# Side-chain swaps in a minibinder against thioredoxin

The target is a thioredoxin from the Cyanobacteriota/Melainabacteria group, one of a family of small proteins that reduce disulfide bonds.

Target sequence: MIKEINSENFAEEVLYSELPVVVDFNAKWCGPCRKMMPMLEELSETYSDKVKFVKVDADNNRELLTQYSVSGLPSLLVFKNSESVERMAGVMPKSTIVSNIEKYI

The starting design is a helical minibinder of 94 residues: SENEVEIFRIFNKSLMAVAKAKSLEEKIRIREEMRRKLKKYKENEDYRELYDKADDILLEELLKGKLDKEAVRRARKRFVKAALQHAKEMKARQ

In silico complex, binder last:
Amino acid sequence: MIKEINSENFAEEVLYSELPVVVDFNAKWCGPCRKMMPMLEELSETYSDKVKFVKVDADNNRELLTQYSVSGLPSLLVFKNSESVERMAGVMPKSTIVSNIEKYI
Amino acid sequence: SENEVEIFRIFNKSLMAVAKAKSLEEKIRIREEMRRKLKKYKENEDYRELYDKADDILLEELLKGKLDKEAVRRARKRFVKAALQHAKEMKARQ
Repeated sequence: MIKEINSENFAEEVLYSELPVVVDFNAKWCGPCRKMMPMLEELSETYSDKVKFVKVDADNNRELLTQYSVSGLPSLLVFKNSESVERMAGVMPKSTIVSNIEKYI
Repeated sequence: SENEVEIFRIFNKSLMAVAKAKSLEEKIRIREEMRRKLKKYKENEDYRELYDKADDILLEELLKGKLDKEAVRRARKRFVKAALQHAKEMKARQ
């Protein structure tokens, strides 16, 4: 199950991570976010030793959305060495997500 | 803050490069480059202690010779602990 994080632990969980991190910005009212979650859970298990997956609730963490220019949901951001290195907006196929995370393993 | 994260980013890249370096001369050049990139933090009173921590850790690891993955992880954790504490102290001053 993908861990939910917030602005208070974002640096520790994402920016200082030794692994690349996929951050799923979502919200409870976001139907497409819920539809994509099973695929993200599968990927988190497949890549558990190579990529860290976390989720951020947009309603309770608006400052993070502003900081990282997240303007729509869902959005997946890939972080490596404290930098946002890929951005995937909206619902996308599993192959697109895999392609973008494989670049940083 | 963004400053602690930037110091971490530059430090971590230097640490990984030192771990891969084959000679003392190469390791010294890596440290010199890190110090150059972090010059503004060395000169900023609010961040000087965190800059010094990054430089001290890198120098310690450089002098040990060969670094394995576990040594790199321990060195990284030492700096992250300092960066998190520094951010907490800066927030309390506001």

Every structure and effect described here is computed, with nothing measured in a lab.

The site joins two stretches of the target. One runs from helical A11, E12, L15 and Y16 into a loop bearing S17 and E18. The other has the loop residues N81 and S82 between the strand residues K80 and E83.

The binder meets this surface with helices 1 and 4. At the start, its V5, F8, V80 and L84 gather around target Y16, and its N12 hydrogen-bonds to target N81. Binder R9 and K13 form salt bridges with target E83, as binder R73 does with target E18.

Every swap is made in the binder. Each mutant is compared with the parent, meaning the best design so far, and replaces it only if predicted to be better.

## Helix 4 and the body of the binder

For the first mutant, D52E, the affinity prediction comes back flat. Position 52 lies on helix 3, where neither aspartate nor glutamate keeps any contact with the target. The swap preserves the charge and adds only a methylene group, so the target probably sees little difference. The starting design remains the parent.

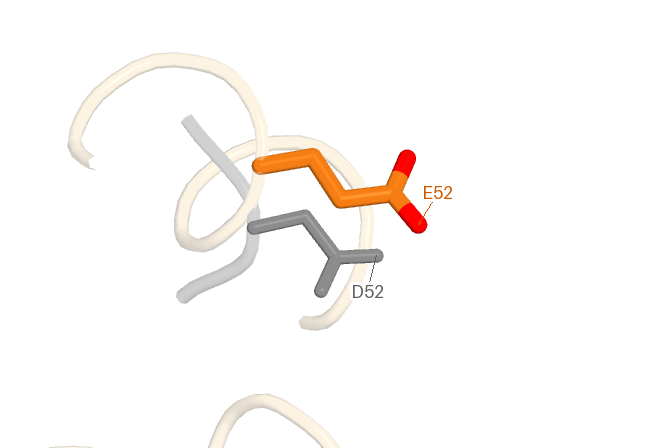
D52E, with the old side chain gray and the new one orange; target residues are blue in close-ups, but none is near enough to appear here. In every panel, a dashed line is a polar contact in that particular model; only those that persist from model to model count as bonds in the text.

Modeling suggests that, upon R76K, the binder loses affinity for the target. This helix 4 arginine only grazes target E18, yet with lysine the binder has no reliable placement. Both residues are positive, so charge alone seems insufficient, and arginine's longer reach or its flat, hydrogen-bonding guanidinium group may matter. R76 stays.

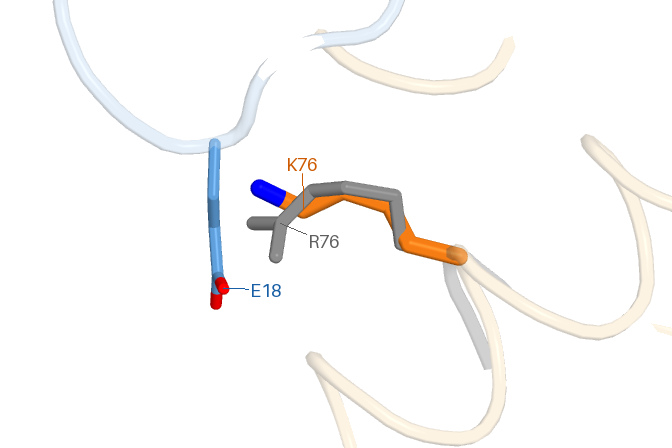
R76K, shown with target E18.

Applied to the parent, E45P is predicted to be binding-neutral. Residue 45 sits in a binder loop and has no lasting contact with the target in either form. Proline can stiffen a loop, but no benefit shows here, and the swap is dropped.

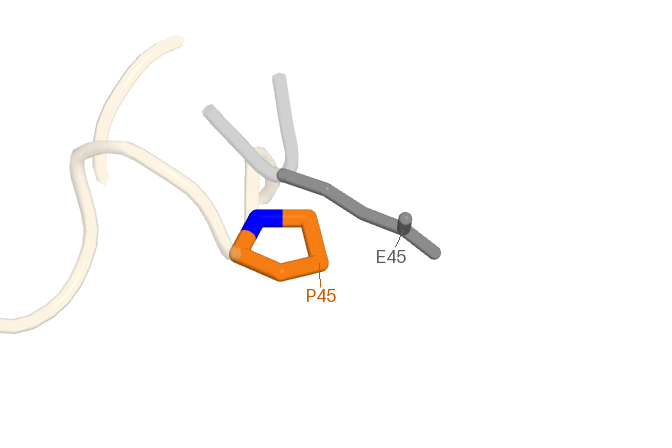
E45P, with no target residue close enough to draw.

The binder with L63K is expected to bind the target more avidly than the parent. This helix 3 position trades a hydrophobic side chain for a positive one, and since neither engages the target, the contacts do not explain the gain. Long-range attraction to the acidic site is one possibility. The mutant becomes the parent.

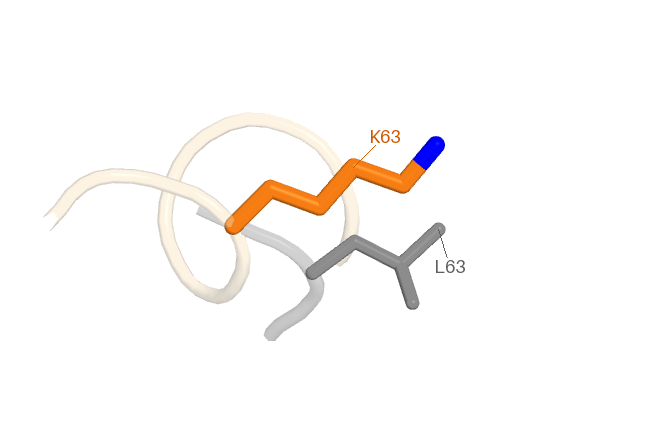
L63K, with no target residue within drawing range.

## Helix 1 and the target surface from L15 to E83

Under V5W and K13T together, predicted affinity goes sharply down. In the parent, V5 rests against target L15 and Y16, and K13 against target N81, whereas the mutant finds no convincing way to dock. Tryptophan may be too bulky for valine's space, or threonine may be too short and too poor a helix former to replace lysine. The effects cannot be separated, and both swaps are discarded.

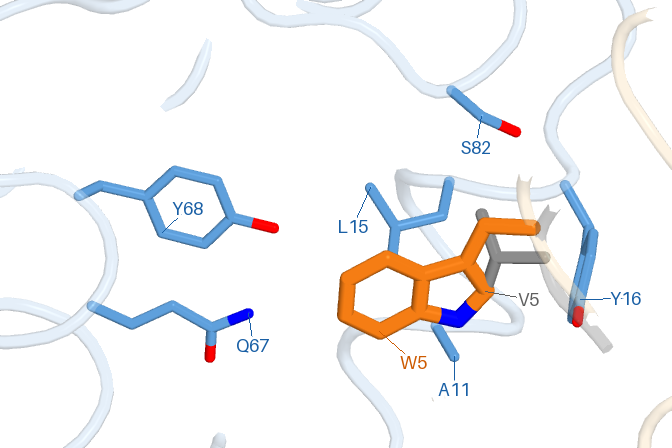
V5W among target A11, L15, Y16, Q67, Y68 and S82.

The model's read on R9L is a probable gain in affinity. The arginine lies against target N81, S82 and E83, with a hydrogen bond to the S82 backbone and a salt bridge to E83. Leucine gives these up and merely brushes target L15 and S82.

The neighbors shift too. Binder V5 leaves target Y16 and picks up A11, binder F8 meets target S82, and binder K13 lets go of target N81. Binder N12 moves its hydrogen bond to the backbone of that same asparagine. The benefit may come from this reseating of helix 1, which suggests that a salt bridge can be worth less than the overall fit. R9L is carried forward.

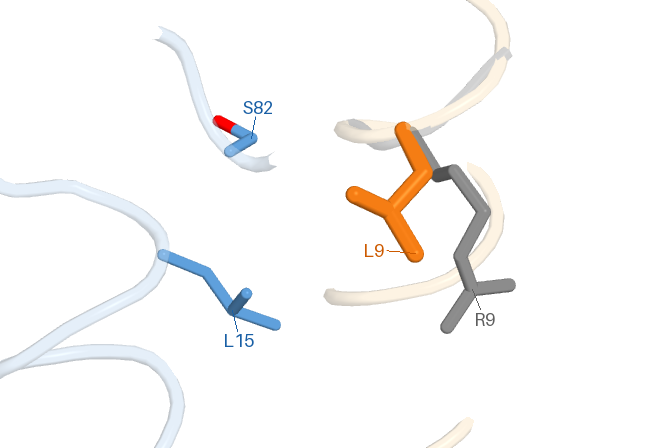
R9L beside target L15 and S82, with the old binder laid onto the new pose.

## Helix 4 and its neighboring helices

For K53I with F79L, the affinity prediction points up. Neither position 53 on helix 3 nor position 79 on helix 4 holds a target contact before or after, and binder F8 loses its contact with target S82. None of this accounts for the gain. The helices may settle differently against one another, but neither swap can take the credit alone. Both join the parent.

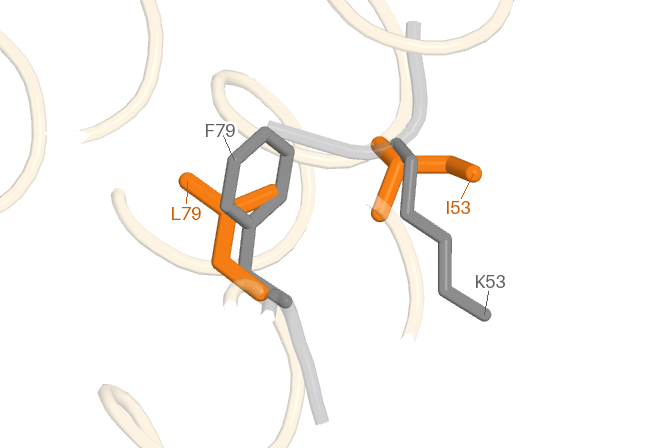
K53I and F79L, with no target residue near enough to show.

Modeling suggests that E4T with A83P costs the binder much of its affinity. Position 4 on helix 1 skims target Y16 with either side chain. On helix 4, proline presses on Y16 more than alanine does, and binder R76 gains contact with target N81, so added contact is no guarantee of improvement. Proline lacks the backbone NH that a helix needs and may distort helix 4, though E4T could also contribute. Neither is kept.

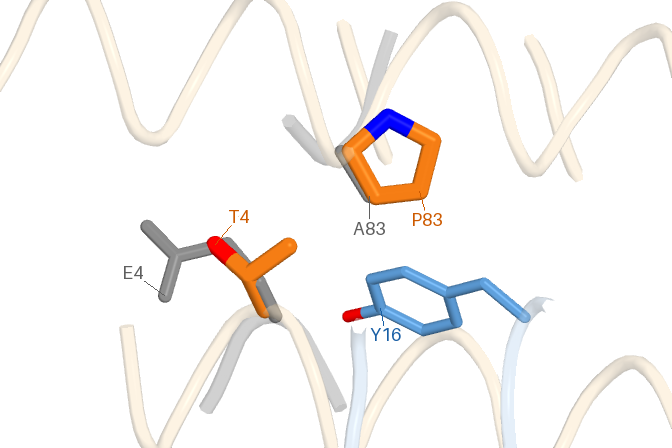
A83P and E4T, shown with target Y16.

Applied to the parent, R76Y is predicted to strongly disfavor binding. By now binder R76 hydrogen-bonds to the backbone of target L15 and S17 and also to target S82, tying the two stretches of the site together. With tyrosine, no dependable complex emerges. A rigid ring with a single hydroxyl probably cannot stand in for arginine's fan of hydrogen-bond donors, and the parent stands.

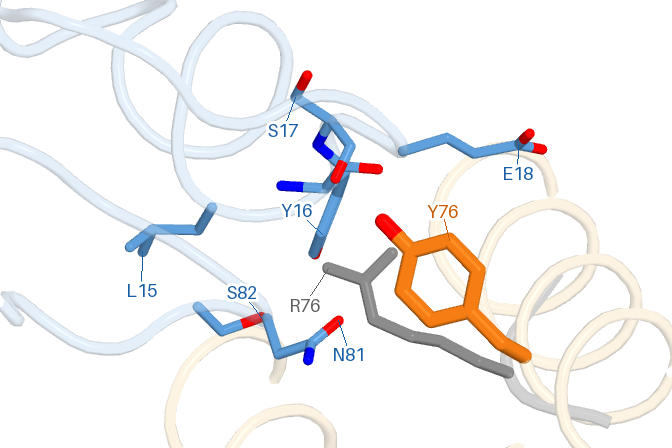
R76Y laid onto the earlier design's pose, with target L15, Y16, S17, E18, N81 and S82.

The binder with V5M and R76L is expected to bind far less avidly than the parent. Its position on the target becomes uncertain, whereas the parent has V5 against target A11 and R76 linked to target L15, S17 and S82. Leucine's side chain cannot form hydrogen bonds, and the other results at position 76 make it the likelier cause, but the longer methionine is not tested alone. Both swaps are set aside.

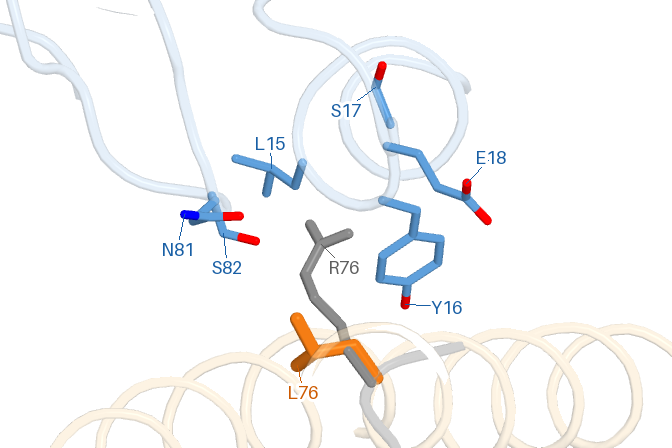
R76L laid onto the earlier design's pose, near target L15, Y16, S17, E18, N81 and S82.

Under Q85E, computed affinity holds steady. Although it follows the interface residue L84 on helix 4, position 85 makes no persistent target contact as either amide or acid. Consecutive helical residues point about 100 degrees apart, which may be why the new charge matters so little. The parent keeps Q85.

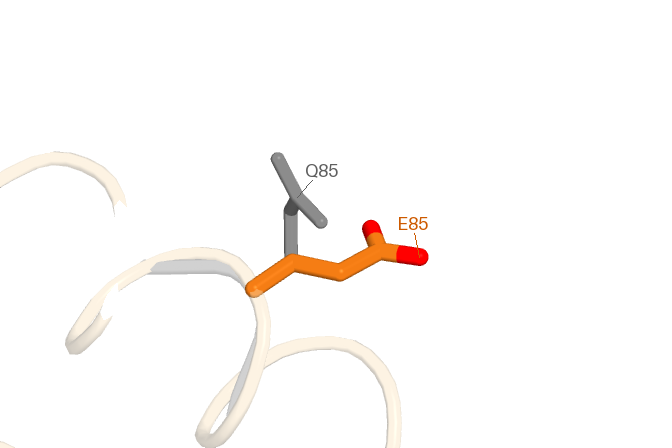
Q85E, with no target residue close enough to appear.

## Around target Y16 and N81

The model's read on F8A with M16E is a probable large loss in affinity. On the parent's helix 1, F8 leans on target Y16 and M16 on target N81, while the mutant has no well-defined binding mode. Alanine removes an aromatic surface, and glutamate brings a negative charge toward an acidic site. Either or both could be responsible, and neither is retained.

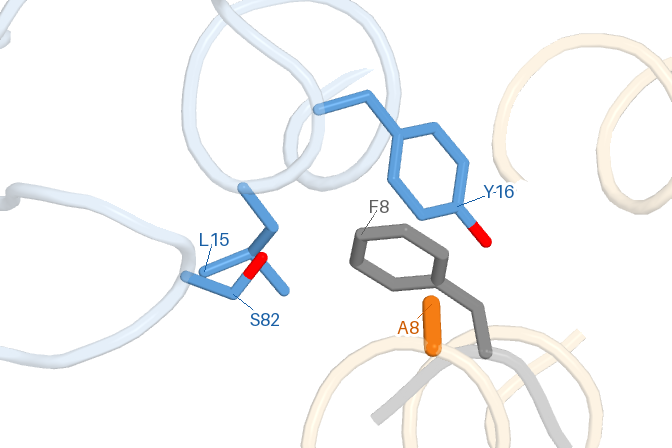
F8A, shown with target L15, Y16 and S82.

For V80S, the affinity prediction comes back higher. Serine on helix 4 still sits against target Y16, as valine does. The contacts change one turn away, where binder R76 now lies against target N81 and hydrogen-bonds to it. A smaller, polar neighbor may give the arginine room to settle. This mutant is the new parent.

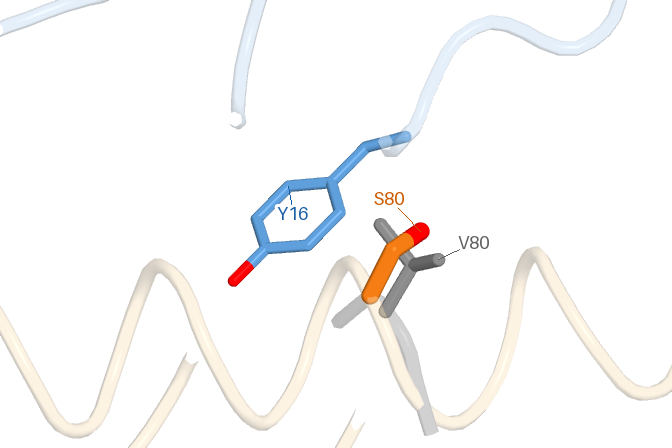
V80S beside target Y16.

Modeling suggests that, upon L9F, the binder loses a great deal of affinity. In this parent L9 nestles against target L15, but phenylalanine lies against target E83 instead. Binder V5 slides from target A11 back to L15 and Y16. Binder N12 and R76 lose their hydrogen bonds to the backbone of target N81 and L15, respectively.

The ring seems to undo much of the earlier reseating of helix 1. Arginine and phenylalanine are both larger than leucine and both fare worse, so fit probably matters more here than hydrophobicity alone. L9 stays.

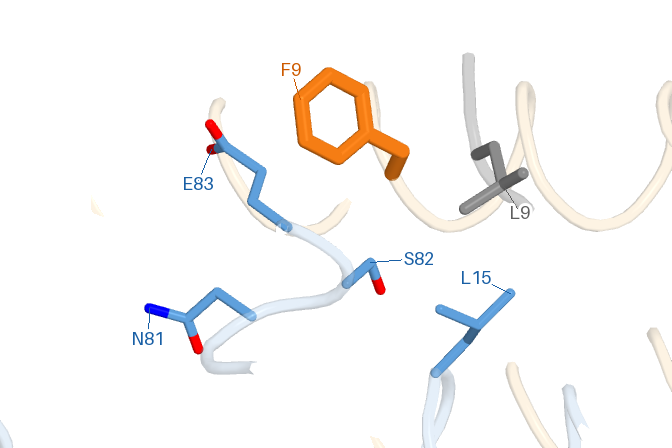
L9F with target L15, N81, S82 and E83.

Applied to the parent, M16H with A83I heavily disfavors binding in the model. Histidine keeps methionine's contact with target N81, and isoleucine bears on target Y16 where alanine hardly reaches it. Elsewhere, binder V5 and L9 part from target A11 and L15, and binder R76 loses its hydrogen bond to target N81. Extra bulk at position 83 may wedge the surfaces apart, although histidine could share the blame. The parent is unchanged.

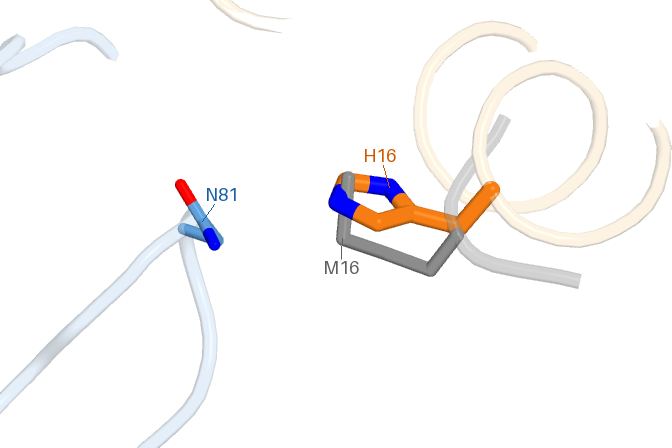
M16H next to target N81.

The binder with L84H is expected to bind less avidly than the parent. This helix 4 leucine covers target E12 and Y16, while histidine retains only a glancing contact with E12. The more polar ring probably makes a poorer partner for the tyrosine in this spot, and L84 is kept.

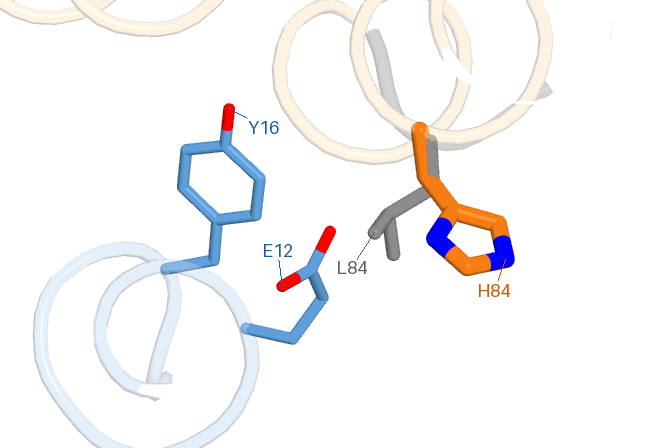
L84H with target E12 and Y16.

## The whole interface

The best design is the parent reached with V80S. It carries R9L, K53I, L63K, F79L and V80S, has a confidently modelled interface, and is predicted to bind far better than the start.

Final sequence: SENEVEIFLIFNKSLMAVAKAKSLEEKIRIREEMRRKLKKYKENEDYRELYDIADDILLEELKKGKLDKEAVRRARKRLSKAALQHAKEMKARQ

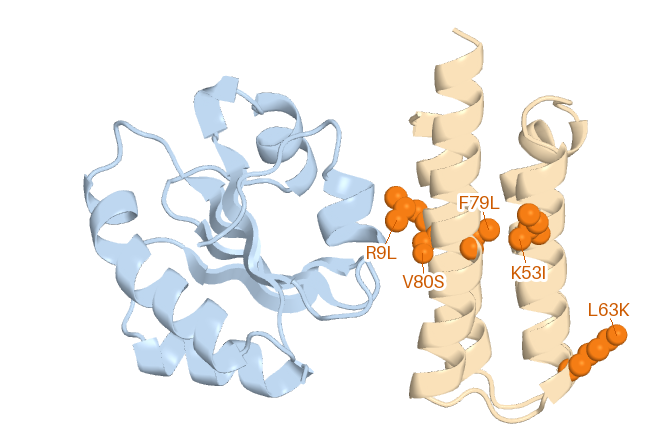
The whole final complex, with the target pale blue, the binder pale orange and the side chains that differ from the start as orange spheres.

The predictions favor arginine at binder position 76, where it reaches the backbone of target L15 and S17 as well as N81 and S82. Even lysine falls short when tried there. Binder N12 and M16 also hold target N81, and binder R73 and K77 form salt bridges with target E18. Binder K69 sits near the like charge of target K80, a possible repulsion that no mutant tests.

Around target Y16, the favored arrangement is aromatic F8, aliphatic L84 and a small serine at position 80. On helix 1, moderately sized aliphatic side chains fit, with V5 on target A11 and L9 on target L15. Away from the interface, the predictions also prefer K63 and the pairing of I53 with L79, for reasons the contacts leave open.

They argue against replacing R76, placing arginine or phenylalanine at position 9, or putting histidine at 84. More tentatively, since these swaps come only in pairs, they discourage enlarging V5, removing the F8 ring, making M16 polar, and exchanging A83 for proline or a bulkier side chain.